# Reading side-chain swaps in a nanobody against a Facklamia protein

The target is a putative bacteriocin transport accessory protein from Facklamia.

Target sequence: MNVNDFNEAVQHFNRIDSQEAKQLIEAREGNLVFVGRETCPYCRLFVGKLAEAAVTADLTVNFLHSQDSQDLKGTQAFRDQYELKTVPSLVFSDQNRIATVSDSAMTVEEIIAFARS

Starting nanobody, numbered sequentially rather than by an antibody scheme: QVQLVESGGGLVQAGGSLRLSCAASGRTIDDYDMGWFRQAPGKEREIVGAISYNGKAKYYADSVRGRVTISRDYAQNTVYLQMNSLKPEDTAVYYCAAKRSDGLYILHREEDYSYWGQGTQVTVSS

In silico complex, binder last:
């Protein structure tokens, strides 16, 4: 999967900045944040499965670019707060939990379970 | 099977820090998701945080968010809970728990945990 495939996949996601990511997670309303970038090979392997999970389970994916030059400090602060040392990463937040995972090898089923449990 | 022993509890002043350890024996915990729970007097037991068998997924309860970090050391067969900025309401018996991983990264359900330690007391004075 190449950079163009990544860019096509994320066109269906809700692109956000770091302040929006913080607000979405703090809202505790079942929001899912994806952190990644097109230049990361593991993100390119992951994004297709994430997009399929989103269609299959009707998930809204909020996409935070890990290296947006206009938002580097805020993005790093978000990643530090949630211990997102590597990309791709997912953060999920609802009334019961804030959970994180950094595993590009997740299957579509595992992504859906993470976002719906 | 798996046996879990907590340590590192004690008396600490508010604002202080404490690191709890959970040593596992009988089996390696490489295939186990690990959780920390606590029970304050007169309250139901609640999850504090959890880490997946491979360390790639984590969960933290609201009441401790931003103040705790869970980690695991596979070589020592041990899980840690680092607690910072402690408050009197953190006073509780803290339990380490384990469940055999199903690979789904669902970490927060107390009923899924089959193995439990005896607990270690943490007391936070004002």
């Amino acid at each position: 999967m190449n950079v163009n495939d990544f860019n096509e996949a994320v066109q269906h996601f809700n692109r956000i900045d770091s302040q929006e990511a913080k607000q979405l997670i703090e809202a505790r309303e079942g929001n899912l944040v994806f952190v990644g970038r097109e230049t990361c090979p593991y993100c390119r392997l992951f994004v297709g499965k994430l997009a399929e999970a989103a269609v299959t389970a009707d998930l809204t994916v909020n996409f935070l670019h890990s290296q947006d030059s206009q938002d580097l400090k805020g993005t790093q602060a978000f990643r530090d707060q949630y211990e997102l040392k590597t990309v791709p990463s997912l953060v999920f937040s609802d009334q019961n939990r804030i959970a994180t995972v950094s595993d590009s090898a997740m299957t579509v089923e595992e992504i859906i379970a993470f976002a719906r449990s | 099977q798996v046996q879990l022993v907590e340590s590192g509890g004690g008396l600490v002043q508010a604002g202080g820090s404490l690191r709890l350890s959970c040593a596992a024996s009988g089996r390696t915990i490489d295939d186990y998701d690990m959780g920390w729970f606590r029970q304050a007097p007169g309250k139901e037991r609640e999850i504090v945080g959890a880490i997946s068998y491979n360390g790639k997924a984590k969960y933290y309860a609201d009441s401790v968010r931003g103040r705790v970090t869970i980690s695991r050391d596979y070589a020592q067969n041990t899980v840690y809970l680092q607690m910072n900025s402690l408050k009197p309401e953190d006073t509780a018996v803290y339990y380490c728990a384990a469940k055999r991983s199903d690979g789904l990264y669902i970490l927060h359900r107390e009923e899924d945990y089959s193995y439990w330690g005896q607990g270690t007391q943490v007391t936070v004075s004002s």

Every structure and binding outcome here is a prediction, with no experimental measurement behind it.

## Candidate 1: Y59H + Y105H + I106R + R109Y

The Y59H + Y105H + I106R + R109Y variant is predicted to lose affinity against the reference, the best design so far, which is initially the starting nanobody. In the reference, Y59 in CDR2 lies against target R97 and hydrogen-bonds to the target N96 backbone. In CDR3, Y105 covers target V101, D103 and M106, while binder I106 meets target S117 and binder R109 just grazes it. The variant has no reliably modelled placement, so no single swap can be blamed.

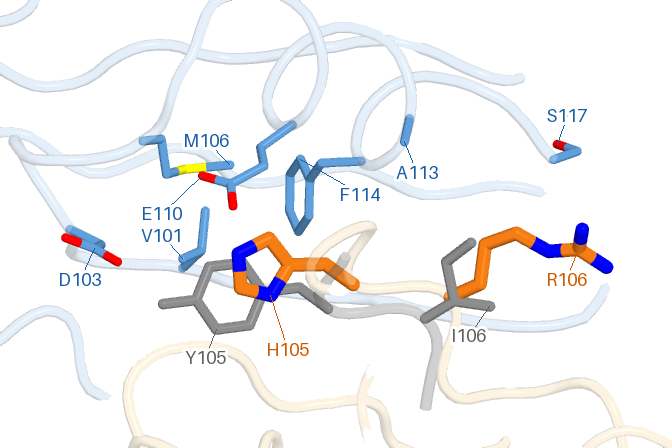
Y105H + I106R near target V101, D103, M106 and S117, with old side chains gray, new ones orange and target residues blue. Each close-up shows one of several predicted models, with close polar atoms joined by dashes; the text counts only contacts that most of the models share.

## Candidate 2: Y59L + I106N

Following Y59L + I106N, the complex shows greatly improved predicted binding. L59 still rests on target R97 but gives up tyrosine's hydrogen bond. N106 leaves target S117 and only brushes target A113.

The new contacts arise in the nanobody's framework. Y60 packs against target I98 and forms a backbone hydrogen bond with it, while D62 settles against target R28. The swaps may let the binder sit closer along this target strand, though their contributions cannot be separated. Both carry forward into the new reference.

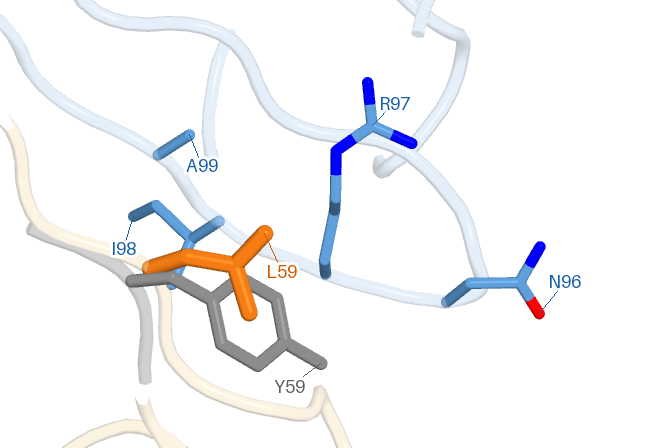
Y59L beside target N96, R97, I98 and A99.

## Candidate 3: L104F

For L104F, the computed binding result is approximate parity with the reference. L104 in CDR3 leans on target helix residues E109 and E110, and phenylalanine extends that contact to target A113. Meanwhile, binder Y60 loses its packing with target I98, and D62 with target Q95 and N96. The larger ring brings no evident net benefit, so leucine stays.

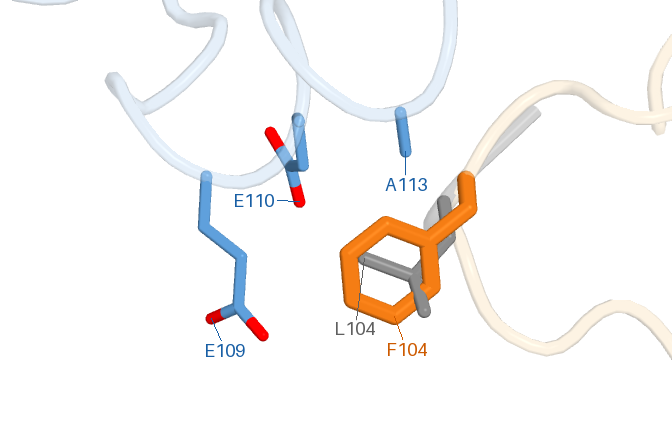
L104F with target E109, E110 and A113.

## Candidate 4: K58G + L59F

Relative to the reference, K58G + L59F is predicted to strongly disfavor complex formation. K58 in CDR2 makes a salt bridge to target E83 and a backbone hydrogen bond to target T100. Glycine removes the charge and makes the backbone more flexible, while phenylalanine adds bulk where L59 meets target R97. Either could hurt, but the variant's model is too uncertain to say which.

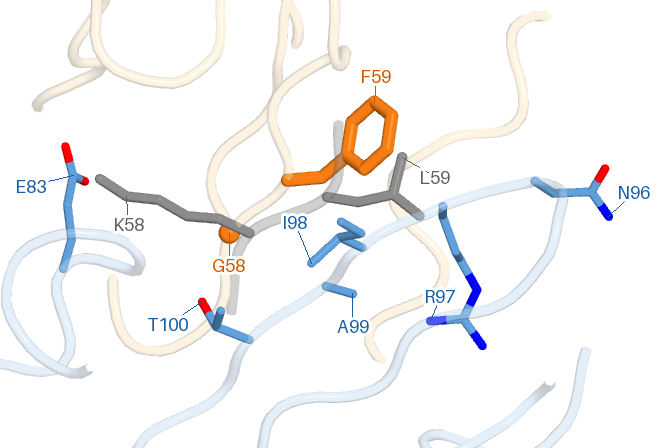
K58G + L59F near target E83, R97 and T100.

## Candidate 5: Y105M

According to the prediction, Y105M binds far worse than the reference. Binder Y105 lays its ring on target V101 and M106 and hydrogen-bonds to target D103. Methionine only skims all three, and the salt bridge from binder K58 to target E83 also disappears. This single swap suggests that hydrophobicity alone is insufficient: the patch seems to suit a flat ring with a polar tip.

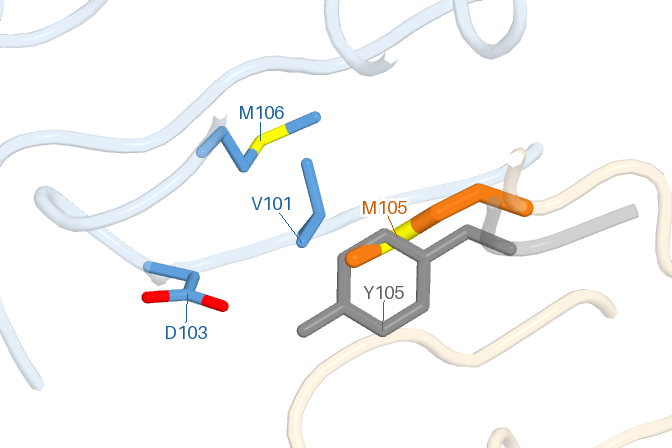
Y105M beside target V101, D103 and M106.

## Candidate 6: D30S + A57M + L59Y + H108Y

The D30S + A57M + L59Y + H108Y variant is expected to lose much of its affinity. In the reference, D30 in CDR1 has no lasting target contact, A57 touches target V101, L59 meets target R97, and H108 in CDR3 grazes target S117. Three swaps enlarge side chains at or near the interface, but without a dependable bound structure the cause remains open.

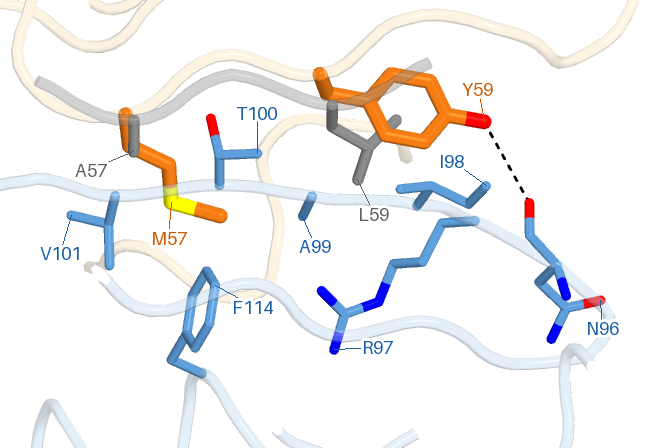
A57M + L59Y near target R97, A99, V101 and F114.

## Candidate 7: K56A + A57G + K58T + Y105Q

After K56A + A57G + K58T + Y105Q, modelled binding is severely impaired. The reference's CDR2 lysines, K56 and K58, pair with target D103 and E83 respectively, while A57 and Y105 both contact target V101. The variant's placement is unresolved. Removing both positive charges along with nonpolar surface plausibly leaves too little to hold this acidic and hydrophobic region.

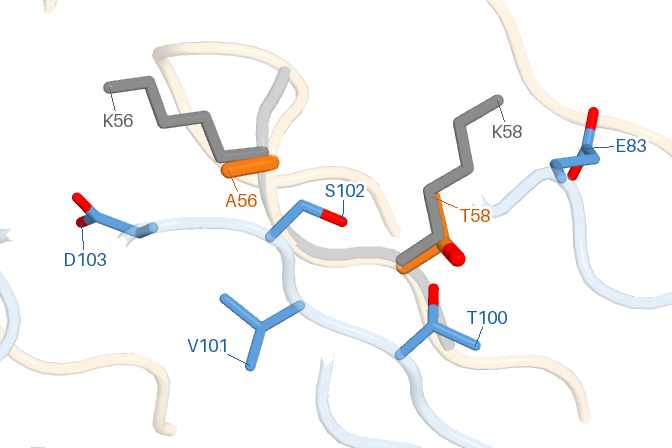
K56A + K58T laid onto the reference pose, with target E83, T100, S102 and D103.

## Candidate 8: K58Y + L59E + G103N + N106E

For K58Y + L59E + G103N + N106E, predicted binding shows a large loss relative to the reference. E59 gains a salt bridge to target R97. Y58 keeps the backbone bond to target T100 but loses the bridge to target E83, which also loses its hydrogen bond from binder Y60. In CDR3, N103 and E106 make only glancing contacts. A new charge pair does not guarantee progress, and here the loss at target E83 may outweigh it.

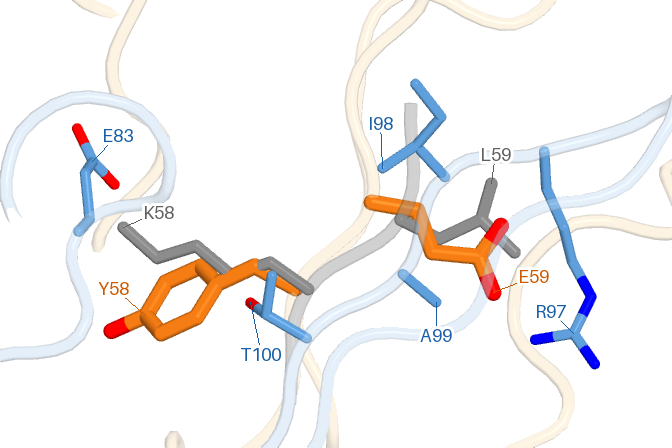
K58Y + L59E beside target E83, R97, A99 and T100.

## Candidate 9: N54H + L59F + Y105M + H108Y

Compared with the reference, N54H + L59F + Y105M + H108Y makes the computed complex much less favorable. Before the swaps, binder N54 and H108 only brush target D103 and S117 respectively, and L59 lies on target R97. The new contacts cannot be assigned with confidence. Y105M is a likely contributor, since it is damaging alone.

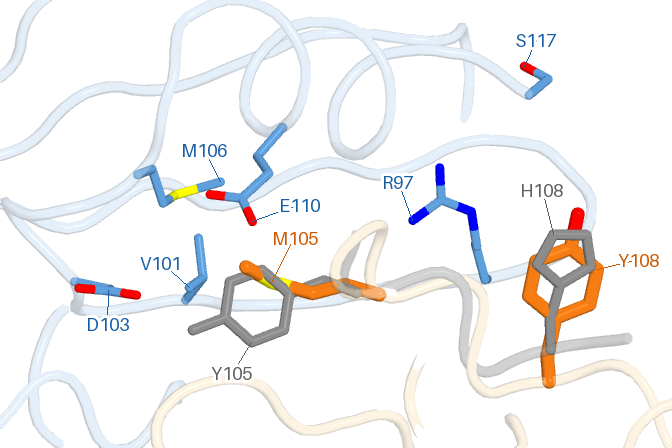
Y105M + H108Y near target R97, V101, D103, M106 and S117.

## Candidate 10: A57P + L59G

The prediction has A57P + L59G binding far worse than the reference. A57 and L59 contact target V101 and R97, within a stretch of the binder that pairs with the target's backbone. Proline restricts backbone shape and lacks an amide hydrogen, while glycine offers no side chain for packing. Disturbed pairing is a reasonable guess, although no trustworthy structure confirms it.

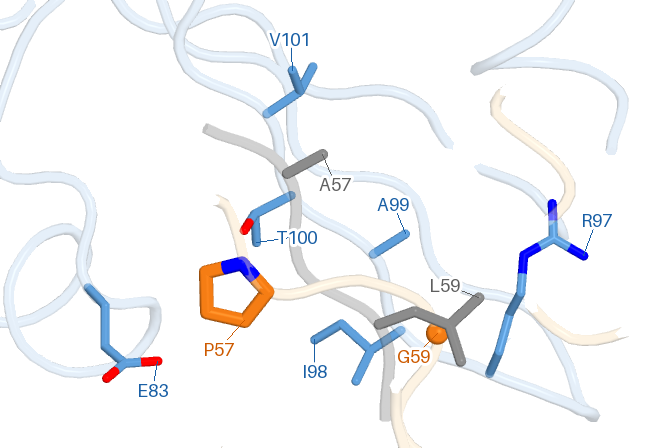
A57P + L59G laid onto the reference pose, with target R97, A99, T100 and V101.

## Candidate 11: L104Y

The L104Y variant is predicted to lose affinity. Tyrosine rests on target E109 and E110 just as leucine does. Binder Y60 and D62 shed some packing, but they do so with the neutral L104F too, so the contacts do not explain the difference. The added hydroxyl may be poorly accommodated in this arrangement of the loop.

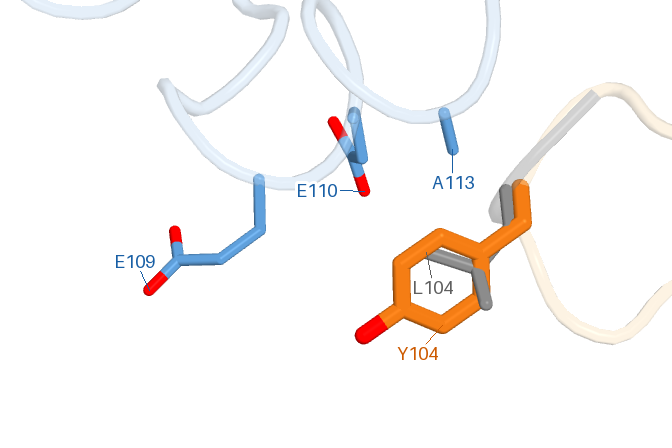
L104Y with target E109, E110 and A113.

## Candidate 12: A57S + L59Y + L104F + H108F

Following A57S + L59Y + L104F + H108F, predicted binding falls sharply. Locally, contacts are added: S57 hydrogen-bonds to the target T100 backbone, F104 reaches target A113, and F108 joins Y59 against target R97.

However, binder Y60 loses its backbone bond and packing with target I98, and D62 its packing with target R28. These are the very contacts gained with Y59L + I106N. Their loss when tyrosine returns suggests that a bulky residue 59 hinders the framework's approach, though the other swaps could contribute.

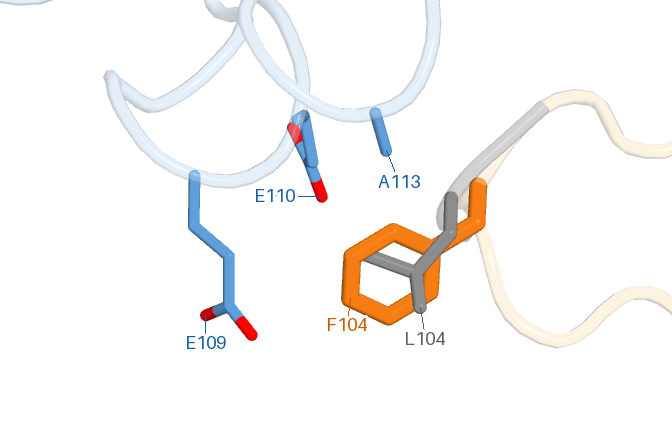
The L104F swap of this candidate, beside target E109, E110 and A113.

## Candidate 13: G103H + Y105K

For G103H + Y105K, the computed result is a large loss of binding. In the reference, binder G103 lightly touches target E110, and Y105 occupies the target patch of V101, D103 and M106. Lysine could in principle pair with that aspartate, but no convincing bound arrangement emerges. Losing the tyrosine is a plausible cause, as with Y105M.

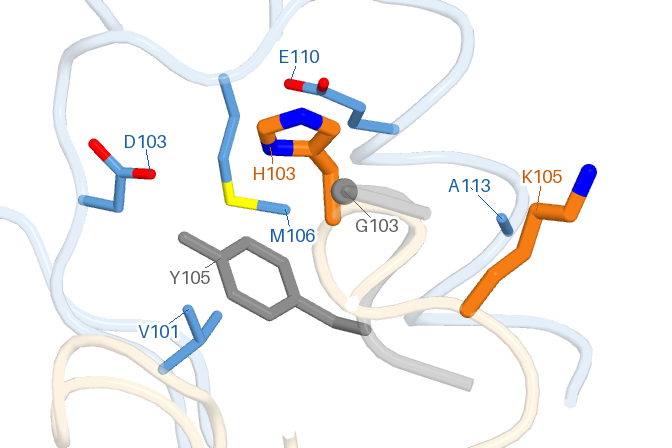
G103H + Y105K laid onto the reference pose, with target V101, D103, M106 and E110.

## Candidate 14: Y53H + L59Y + L104F + H108Y

Relative to the reference, Y53H + L59Y + L104F + H108Y is expected to weaken the complex greatly. Binder Y53 in CDR2 has no persistent target contact, and H108 scarcely reaches target S117. The leucines lie on target R97 and on the target helix. With the variant's geometry uncertain and L104F neutral alone, restoring Y59 is one suspect, but it is not isolated.

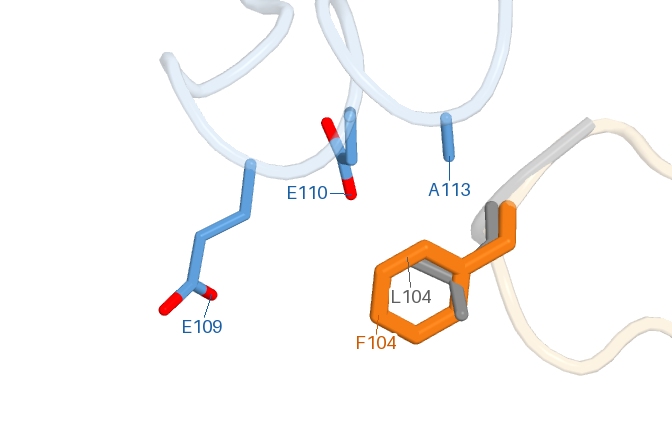
L104F from this combination, near target E109, E110 and A113.

## Candidate 15: L59N

According to the prediction, L59N binds about as well as the reference. Asparagine trades leucine's packing on target R97 for a hydrogen bond and also contacts target A99. Nearby, binder D62 gains contact with target I98 but loses its backbone bond to target N96. Position 59 apparently accepts either a polar or a nonpolar side chain of moderate size. Leucine is retained.

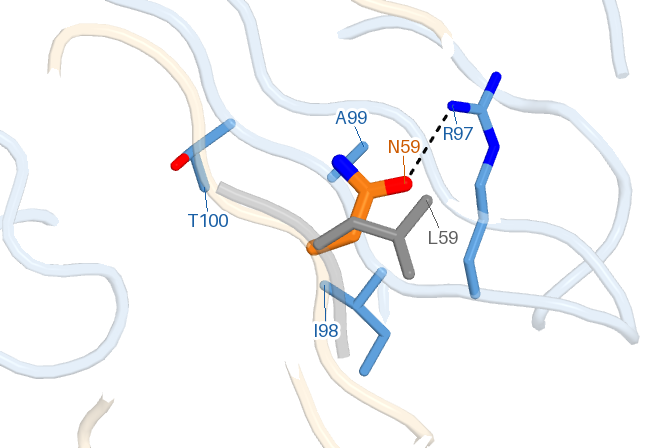
L59N beside target R97, I98, A99 and T100.

## Candidate 16: A57M

The A57M variant is predicted to gain affinity. Alanine contacts only target V101, whereas methionine also reaches target F114 on a helix. Its long, flexible side chain probably fills hydrophobic space that alanine leaves empty. Framework R65 gains a hydrogen bond to the target D94 backbone, although binder Y60 loses its bond to target E83 and L104 its packing with target E110.

A57M joins the reference. It also appears in candidate 6, which shows how a losing combination can conceal a useful swap.

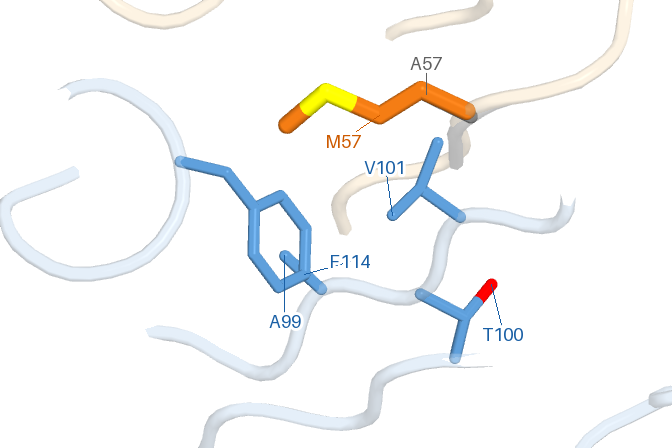
A57M with target A99, T100, V101 and F114.

## Candidate 17: G55A + G103R + L104Y + D112E

With G55A + G103R + L104Y + D112E, the complex shows improved predicted binding. Where glycine only grazes target E110, binder R103 forms salt bridges to both target D103 and E110. Binder residue 104 leaves target E109 and, as tyrosine, takes over Y105's role, covering target V101 and M106 and hydrogen-bonding to target D103. Y105 moves onto target E110 and A113, and Y60 regains its bond to target E83. Binder positions 55 and 112 make no sustained target contact before or after.

L104Y is unfavorable alone in an earlier background, so its new role probably depends on its neighbors, perhaps R103. No swap can claim sole credit, and all four enter the reference.

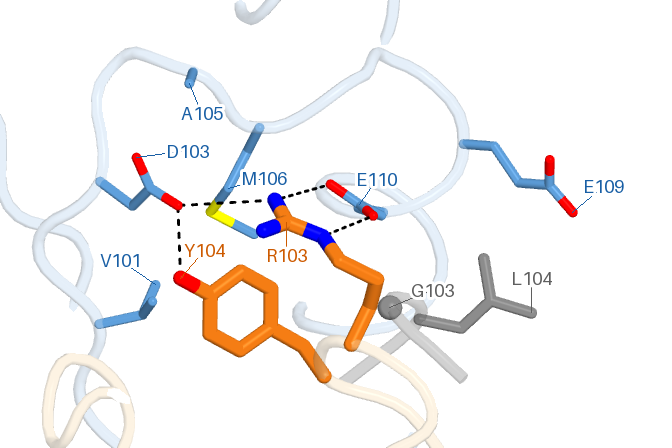
G103R + L104Y near target V101, D103, M106, E109 and E110.

## Candidate 18: Y105H

Against this reference, Y105H is predicted to strongly disfavor binding. Y105 lies on target E110 and A113, whereas histidine keeps only a faint contact with the latter. The smaller, more polar ring seems unable to cover the helix, so tyrosine matters even in its new location.

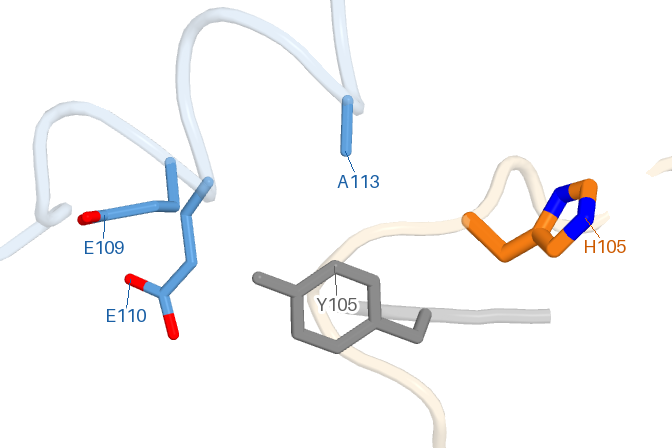
Y105H beside target E109, E110 and A113.

## The resulting design

Candidate 17 is the best overall, with far better predicted binding than the start. It carries G55A + A57M + Y59L + G103R + L104Y + I106N + D112E.

Final sequence: QVQLVESGGGLVQAGGSLRLSCAASGRTIDDYDMGWFRQAPGKEREIVGAISYNAKMKLYADSVRGRVTISRDYAQNTVYLQMNSLKPEDTAVYYCAAKRSDRYYNLHREEEYSYWGQGTQVTVSS

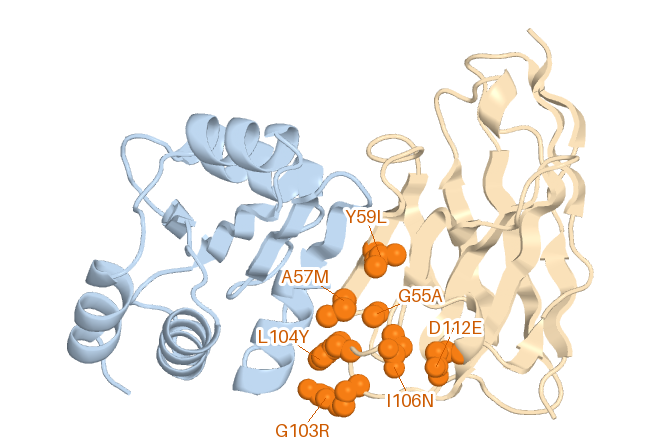
The whole final complex, with the target pale blue, the binder pale orange and side chains that differ from the start as orange spheres.

## What this target wants from a binder

The predictions favor CDR2 and the adjoining framework running along the target strand, with binder K56, K58, Y60 and D62 making backbone bonds to target S102, T100, I98 and N96. Complementary charges accompany this pairing: the lysines meet target D103 and E83, and D62 meets target R28. Framework R65 adds further hydrogen bonds. Binder position 57 benefits from methionine reaching target V101 and F114, while 59 suits a medium side chain such as leucine or asparagine.

In CDR3, the favored arrangement has arginine at 103 between target D103 and E110, tyrosine at 104 over target V101 and M106, and tyrosine at 105 against the target helix.

The predictions argue against replacing binder Y105. On the weaker evidence of combined swaps, they also discourage removing the CDR2 lysines, placing an aromatic ring at 59, or introducing glycine or proline at binder positions 57 to 59.